# Nanobody mutations against a Rickettsiales DUF924 protein

The target is a DUF924 domain-containing protein from Rickettsiales: MIINEMKHYSKILDFWFKDKIKLNWFVKDLELDQKITTEFLGIYKNQLMNIGRDLKKIEDVKELLSLIILFDQFPRNMFRGKKESFDTDKEALRISRYLISNEFDDEVINNDYLLFLYMPFMHSENLKDQEMSVGLFKNVNKQSYEFAIKNRDIIERFGRFPQRNKALGRKSTGEENRFLKEFTLF

The starting binder is a nanobody, numbered sequentially along its chain: QVQLVESGGGVVQTGDSLMLSCTVSGHTYIPFLSGWFRQTPRKQREFVAAILAIDDSLIYGNSVKGRFTVSRDNAKNMVYLRMNSLKPEDTAVYFCAVNDKNSKKAQEESKYKYWGQGTQVTVSS

Predicted structure:
């Protein structure tokens, strides 16, 4: 194993889980977006070349978690408002599913780590994935559990996240437009 | 309150087919582990079949492989057991069981948090 590979996943985890960064996990923060882009866009583009990699060859759960964050979370910061925010969601979900199906998530005690390990399920537009998301977040913390339920309800109702329609170039239905009006009000 | 209710049990003849259903209510999500167990008068509960939601893996007890099929309907939150080529040895009370955590040890009773009341299946000679 080469030193550069070890360095990349430690850099991602050390950055994302700093106390200062954690305060901004769920708010729009353009300064944070720019910092993530500056530090991690190159790493992201390099790792795109390895999508579909044999996950069995990665022995460290923390390395797998860092790839989830790189493919699920960082694109939402780097490409805010654009379709590229969602381009690697399937790879992040594949890695998350691999960890859970092999019970490697049982090795993770830190609930902040579990939050992002499970997050790709909450971001899926597939109803079965959303149902599993609710179950996964039940034991992480109350706030994320409530968000998982809300997201599952959206997918159950519309089959997709209307919030993504503009970024994805998808035409919203009248019912979705009504939902979006309520969603953005306070 | 999670509740499991089995249905579809009854008296059938050797060689017949029967489908058991299990309705899972009180959950806000689909269970990760859904399984069937059975208990004969010999007292020990025997693993029959399970389905794992994470990857749709199917696990069967040795005595039912090739004859029984487990499946789920996620929209209805129902678990099914199709039993073909029934034998008198299949006579038992059949229990549906689920858990909200994934496990590859699906044959172990201790992995299941929620259990149904059971439904009787009797296979006549």
């Amino acid at each position: 194993m080469i030193i550069n590979e070890m360095k990349h996943y430690s850099k991602i985890l050390d950055f994302w889980f700093k106390d200062k960064i954690k305060l901004n996990w769920f708010v729009k923060d353009l300064e944070l977006d720019q910092k993530i882009t500056t530090e991690f866009l190159g790493i992201y583009k390099n790792q795109l070349m390895n999508i579909g990699r044999d996950l069995k060859k990665i022995e460290d759960v923390k390395e797998l978690l860092s790839l989830i964050i790189l493919f699920d979370q960082f694109p939402r910061n780097m490409f805010r408002g654009k379709k590229e925010s969602f381009d690697t969601d399937k790879e992040a979900l594949r890695i998350s599913r691999y960890l859970i199906s092999n019970e490697f998530d049982d090795e993770v005690i830190n609930n902040d780590y579990l939050l992002f390990l499970y997050m790709p399920f909450m971001h899926s537009e597939n109803l079965k994935d959303q149902e599993m998301s609710v179950g996964l977040f039940k034991n992480v913390n109350k706030q994320s559990y409530e968000f998982a339920i809300k997201n599952r309800d959206i997918i159950e109702r519309f089959g997709r996240f209307p919030q993504r329609n503009k970024a994805l170039g998808r035409k919203s239905t009248g019912e979705e437009n009504r939902f979006l009006k309520e969603f953005t009000l306070f | 309150q999670v509740q499991l209710v089995e249905s579809g049990g009854g008296v059938v003849q050797t060689g017949d087919s029967l489908m058991l259903s299990c309705t899972v209510s009180g959950h806000t999500y689909i269970p990760f582990l859904s399984g069937w167990f059975r208990q004969t008068p010999r007292k020990q509960r025997e693993f029959v079949a399970a389905i794992l939601a994470i990857d749709d893996s199917l696990i069967y007890g040795n005595s039912v492989k090739g004859r029984f099929t487990v499946s789920r309907d996620n929209a209805k939150n129902m678990v099914y057991l199709r039993m073909n080529s029934l034998k008198p040895e299949d006579t038992a009370v059949y229990f549906c069981a689920v858990n909200d955590k994934n496990s590859k040890k699906a044959q172990e009773e201790s992995k299941y948090k929620y259990w149904g009341q059971g439904t009787q299946v009797t296979v006549s000679s």

All structures and binding effects described here are predicted by computation, and none has been measured.

## D56N

In the starting design, our first parent, D56 of the binder's CDR2 forms a salt bridge with target K128. Does D56N compromise predicted binding relative to the parent?

Yes, it does, and the mutation is dropped. The model finds no reliable placement for this design. Asparagine is about the size of aspartate but neutral, so losing the attraction to the lysine is the likely cost.

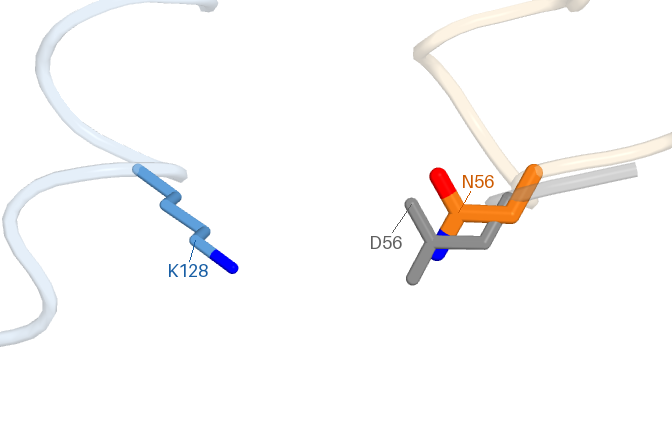
D56N beside target K128, with the old side chain in gray, the new one in orange and the target in blue. Each close-up shows one of several predicted models, with close polar atoms joined by dashes; the text goes by what most predictions agree on, which may be fewer bonds.

## F32L

Binder F32, in CDR1, rests against target M132, G135 and L136. Should F32L be considered a downgrade from the parent?

Yes, it is a predicted downgrade, so F32 stays. The bound arrangement becomes uncertain. Glycine leaves a shallow hollow on a helix, and a flat ring may cover the one at target G135 better than a smaller, branched leucine.

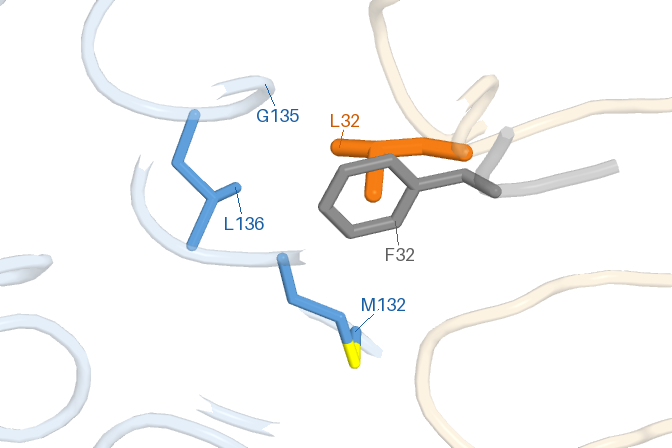
F32L with target M132, G135 and L136.

## S103N

Binder S103, in CDR3, only grazes target E103. Is S103N a neutral change as far as binding goes?

No, it is predicted to be highly detrimental, and serine is retained. No dependable complex emerges, and so faint a contact does not explain so large a loss. One possibility is that asparagine disturbs the loop, where neighboring binder residues K101, N102 and K104 all make polar contacts with the target.

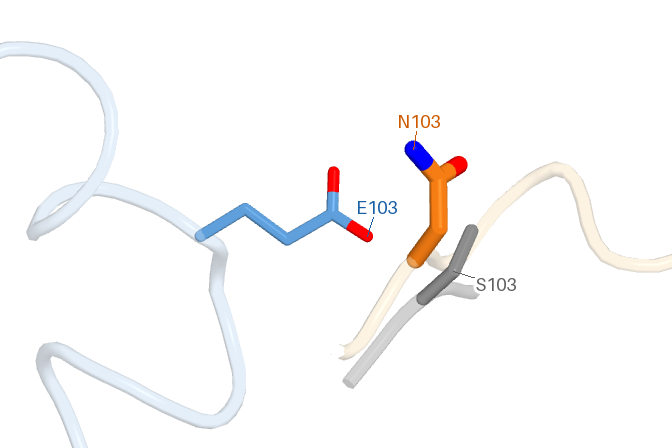
S103N with target E103.

## Y29Q

Binder Y29, in CDR1, lies against target V134, G135 and K138. Does Y29Q weaken modelled binding?

Yes, severely, and the parent stands. The model cannot settle on a binding mode. A flexible, polar glutamine is probably a poor substitute for a ring beside valine and the hydrocarbon stem of lysine.

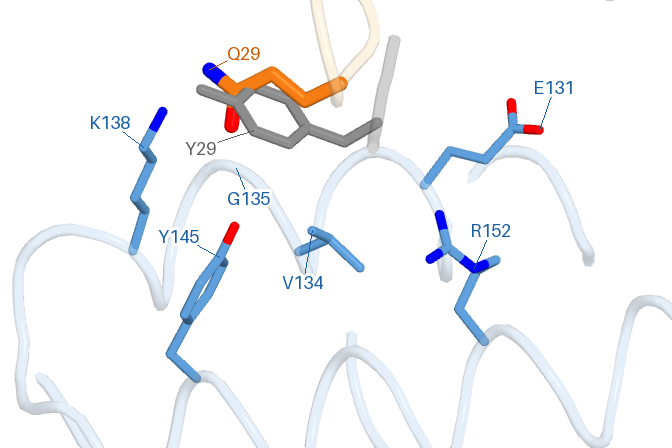
Y29Q among target residues including V134, G135 and K138.

## D100Y

Binder D100, in CDR3, makes only glancing contact with target K138. We would like to know whether D100Y counts as a downgrade.

Yes, predicted binding is weaker, so D100 remains. There is no trustworthy structure in which to inspect the tyrosine. The mutation may remove a loose attraction to the lysine, or add bulk that the loop cannot accommodate.

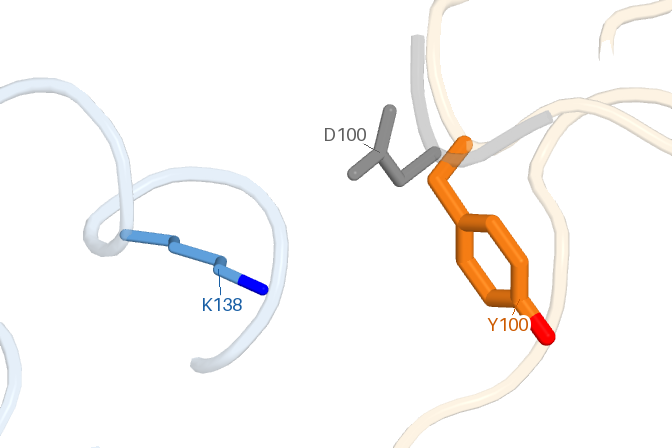
D100Y with target K138.

## I54Q

Binder I54, in CDR2, nestles among target R97, I100, S101 and F121, and makes a backbone hydrogen bond to R97. Is I54Q neutral for binding?

No, it is computed to be detrimental and is set aside. The nanobody's position is left in doubt. Glutamine could in principle keep a backbone bond, so the likelier problem is placing a polar amide against the nonpolar side chains of target I100 and F121.

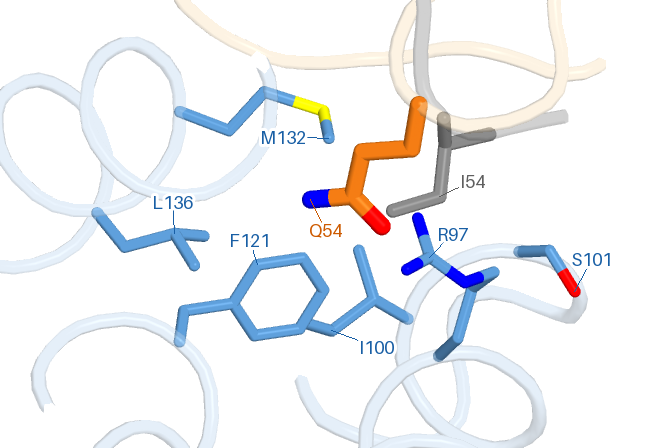
I54Q laid onto the parent's pose, with target residues including R97, I100, S101 and F121.

## Y29E + S103G

Binder Y29 covers target V134, G135 and K138, while binder S103 brushes target E103. Does Y29E + S103G compromise binding relative to the parent?

Yes, the predicted loss is large, and neither mutation is kept. No convincing complex is found. Glutamate removes the ring, as glutamine does, and glycine may loosen CDR3, but neither mutation is tested alone, so their shares are unknown.

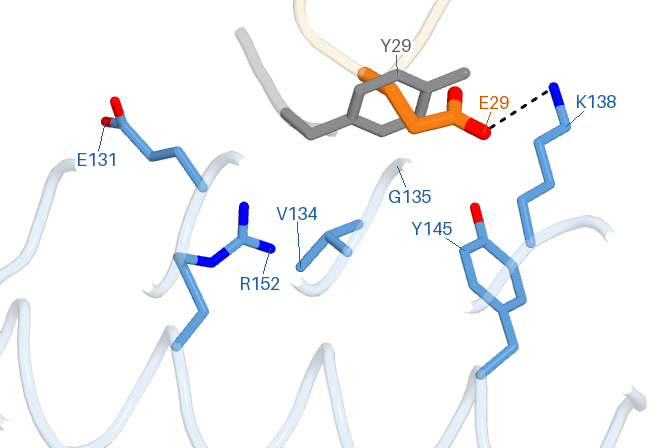
Y29E among target residues including E131, V134, G135 and K138.

## F32L + S103L

Binder F32 sits on target M132, G135 and L136, and binder S103 just reaches target E103. Should F32L + S103L be regarded as a step down?

Yes, a steep one in the predictions, and the parent is unchanged. The new contacts cannot be assigned reliably. Since F32L alone costs less, S103L seems to add harm. Together with S103N, this suggests that the position tolerates larger side chains poorly.

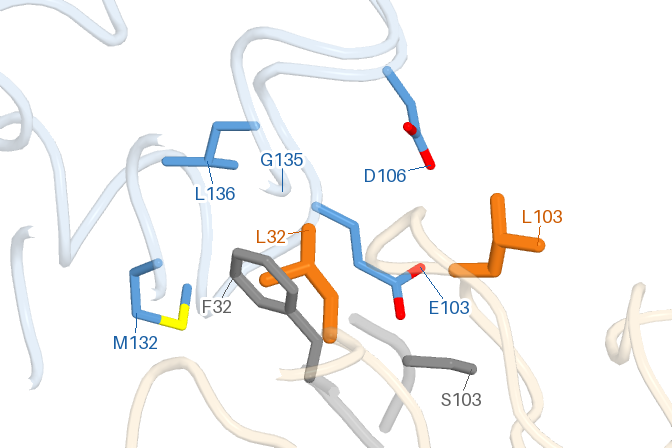
F32L + S103L with target E103, D106, M132, G135 and L136.

## F32L + N102G

Binder N102, in CDR3, hydrogen bonds to the backbone of target I100, while binder F32 meets target M132, G135 and L136. Is F32L + N102G a neutral change?

No, it is expected to be very damaging, and both mutations are discarded. The model offers no firm pose. The drop exceeds that of F32L alone, plausibly because glycine gives up the side chain's hydrogen bonding and makes the loop more flexible.

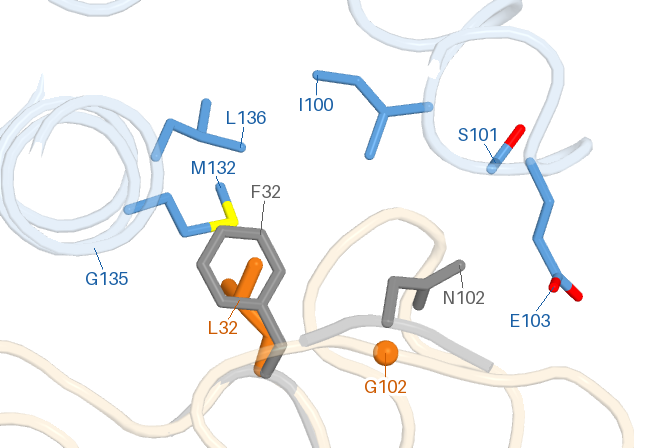
F32L + N102G laid onto the parent's pose, with target residues including I100, S101, M132 and L136.

## I30H

Binder I30, in CDR1, presses against target K128, E131 and M132. Does I30H impair predicted binding?

Yes, greatly, so the parent keeps I30. How this design would dock is unclear. Histidine's wider, more polar ring may fit badly where isoleucine meets methionine and the aliphatic parts of the charged side chains.

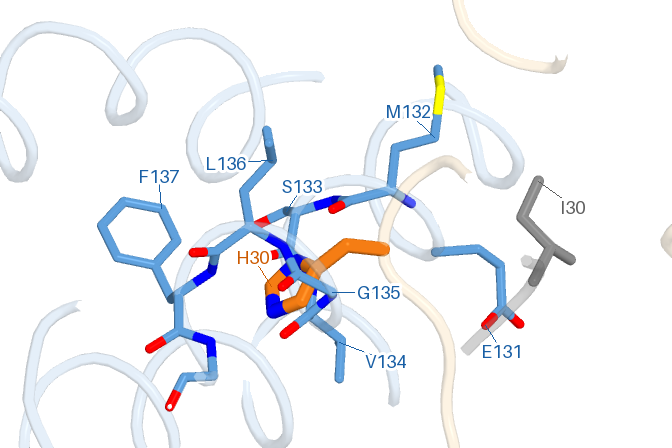
I30H laid onto the parent's pose, beside target residues E131 through K138.

## Y29F

Binder Y29 leans on target V134, G135 and K138. We would like to know whether Y29F, which removes only its hydroxyl, is a downgrade.

No, it is a predicted upgrade and becomes the parent. F29 has no persistent target contact in this model. Elsewhere, binder I30 gains contact with target G135, and binder I54 stops packing against target R97. These shifts do not clearly explain the gain. Given the glutamine and glutamate designs, the position may favor a nonpolar ring.

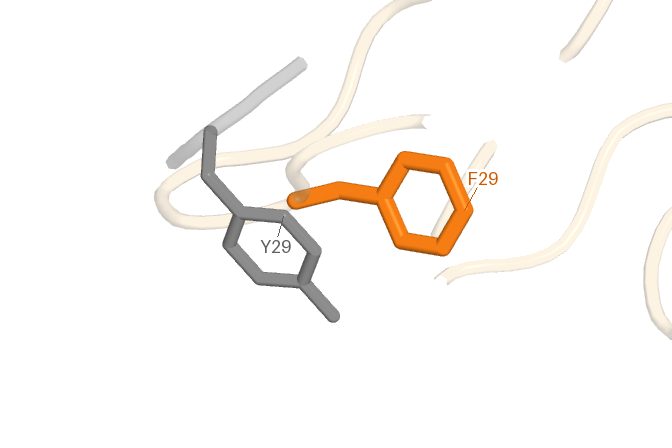
Y29F, with the old binder laid onto the new pose and no target residue near enough to draw.

## N102H

In the Y29F parent, binder N102 hydrogen bonds to the backbone of target I100. Is N102H neutral as far as binding goes?

No, it is predicted to be beneficial and is carried forward. H102 lies against target I100 and S101 and hydrogen bonds to the backbone of S101. Its ring probably helps by adding packing surface while still offering a polar partner. Binder F29, I30 and I54 also regain packing with target V134, K128 and R97, respectively, while I30 leaves G135.

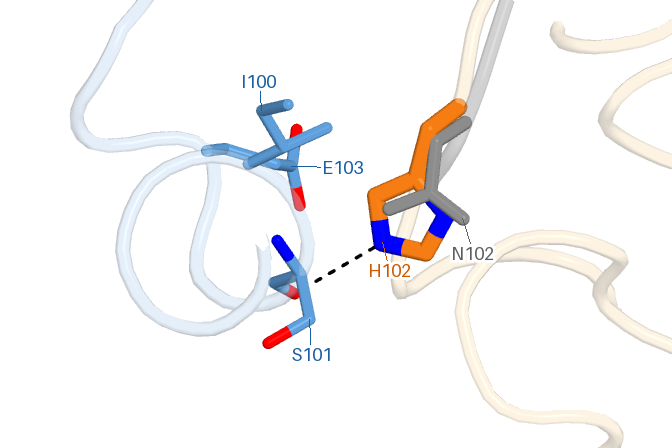
N102H with target I100, S101 and E103.

## F32Y + I54T

Binder F32 contacts target M132, G135 and L136. Binder I54 now touches target R97, I100, S101, F121 and M132, keeping its backbone bond to R97. Does F32Y + I54T compromise binding?

Yes, modelled binding falls sharply, so the parent remains Y29F + N102H. No reliable arrangement is found. Both mutations bring a hydroxyl to a largely nonpolar surface, and threonine also fills less space. Either or both could be responsible.

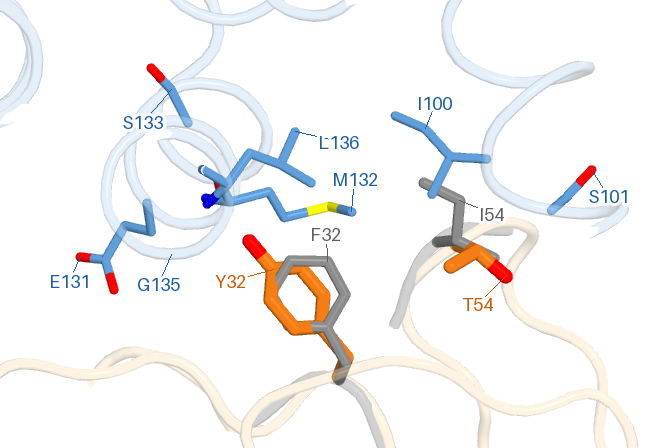
F32Y + I54T laid onto the parent's pose, with target residues including I100, S101, M132, G135 and L136.

## I30P + D56Y

In the parent, binder I30 touches target K128 and E131, and binder D56 pairs with the charge of K128. Should I30P + D56Y be considered a downgrade?

No, it is a computed upgrade, and both mutations join the parent. P30 fits against target E131 and M132, while Y56 lies along target K128 and hydrogen bonds to D129. Binder framework residue N74 gains a hydrogen bond to target E131. In exchange, binder A53 loses its backbone bond to target K128, and binder I54 and H102 no longer pack against target R97 and I100, respectively.

Tyrosine may replace the salt bridge with contacts that asparagine cannot supply, and proline may stiffen CDR1. The credit belongs to the pair, since neither is tested alone.

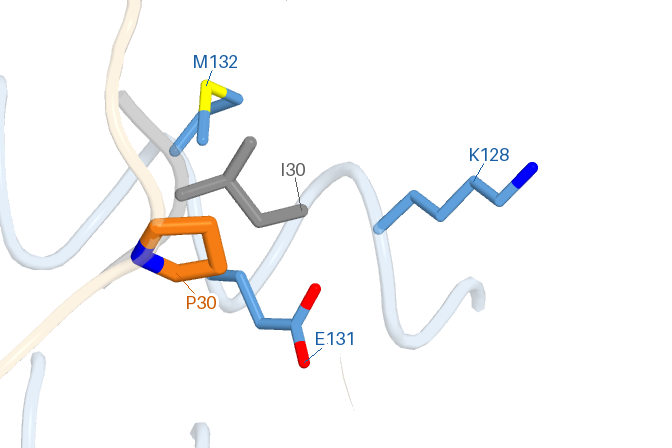
I30P with target K128, E131 and M132.

## Y56K

Binder Y56 rests on target K128 and hydrogen bonds to target D129. Is Y56K a neutral change?

No, it is predicted to be strongly detrimental, and tyrosine stays. K56 puts a positive charge close to target K128, the nanobody shifts, and binder P30 loses contact with target M132. Charge repulsion, added to the loss of the ring's contacts, is the likely cause.

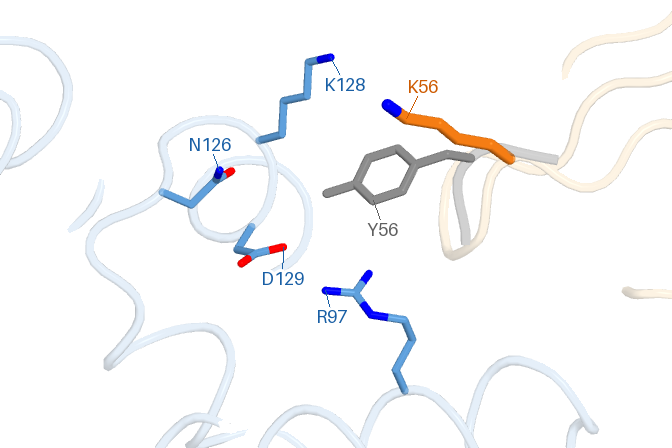
Y56K with target R97, N126, K128 and D129.

## Y29F + I30P + D56Y + N102H

The best design carries these four mutations and is predicted to bind far better than the starting nanobody, with a confidently modelled interface: QVQLVESGGGVVQTGDSLMLSCTVSGHTFPPFLSGWFRQTPRKQREFVAAILAIDYSLIYGNSVKGRFTVSRDNAKNMVYLRMNSLKPEDTAVYFCAVNDKHSKKAQEESKYKYWGQGTQVTVSS

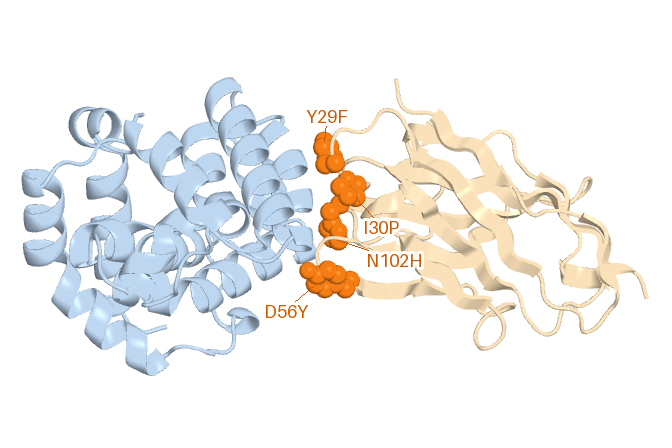
The whole final complex, with the target in pale blue, the binder in pale orange and the side chains of Y29F, I30P, D56Y and N102H as orange spheres.

Against this target, the predictions favor nonpolar side chains covering the helical surface. Binder F32 lies over target M132, G135 and L136, and binder I54 sits among target I100, S101, F121 and M132. Phenylalanine is preferred at binder position 29, meeting target V134, G135 and K138 in the final model, while position 30 suits a compact nonpolar residue.

Around this core, the predictions favor a partner for target K128 at binder position 56, with tyrosine, accompanied by P30, doing best. In CDR3 they favor histidine at 102, bonded to the backbone of target S101, and retaining D100 and S103. Binder N74, K101 and K104 add polar links to target E131, D106 and E103, respectively, though no mutation tests them.

The predictions argue against polar replacements at binder positions 29, 30 and 54, trading the F32 ring for leucine, extra bulk at 100 or 103, and a short neutral amide or a positive charge at 56.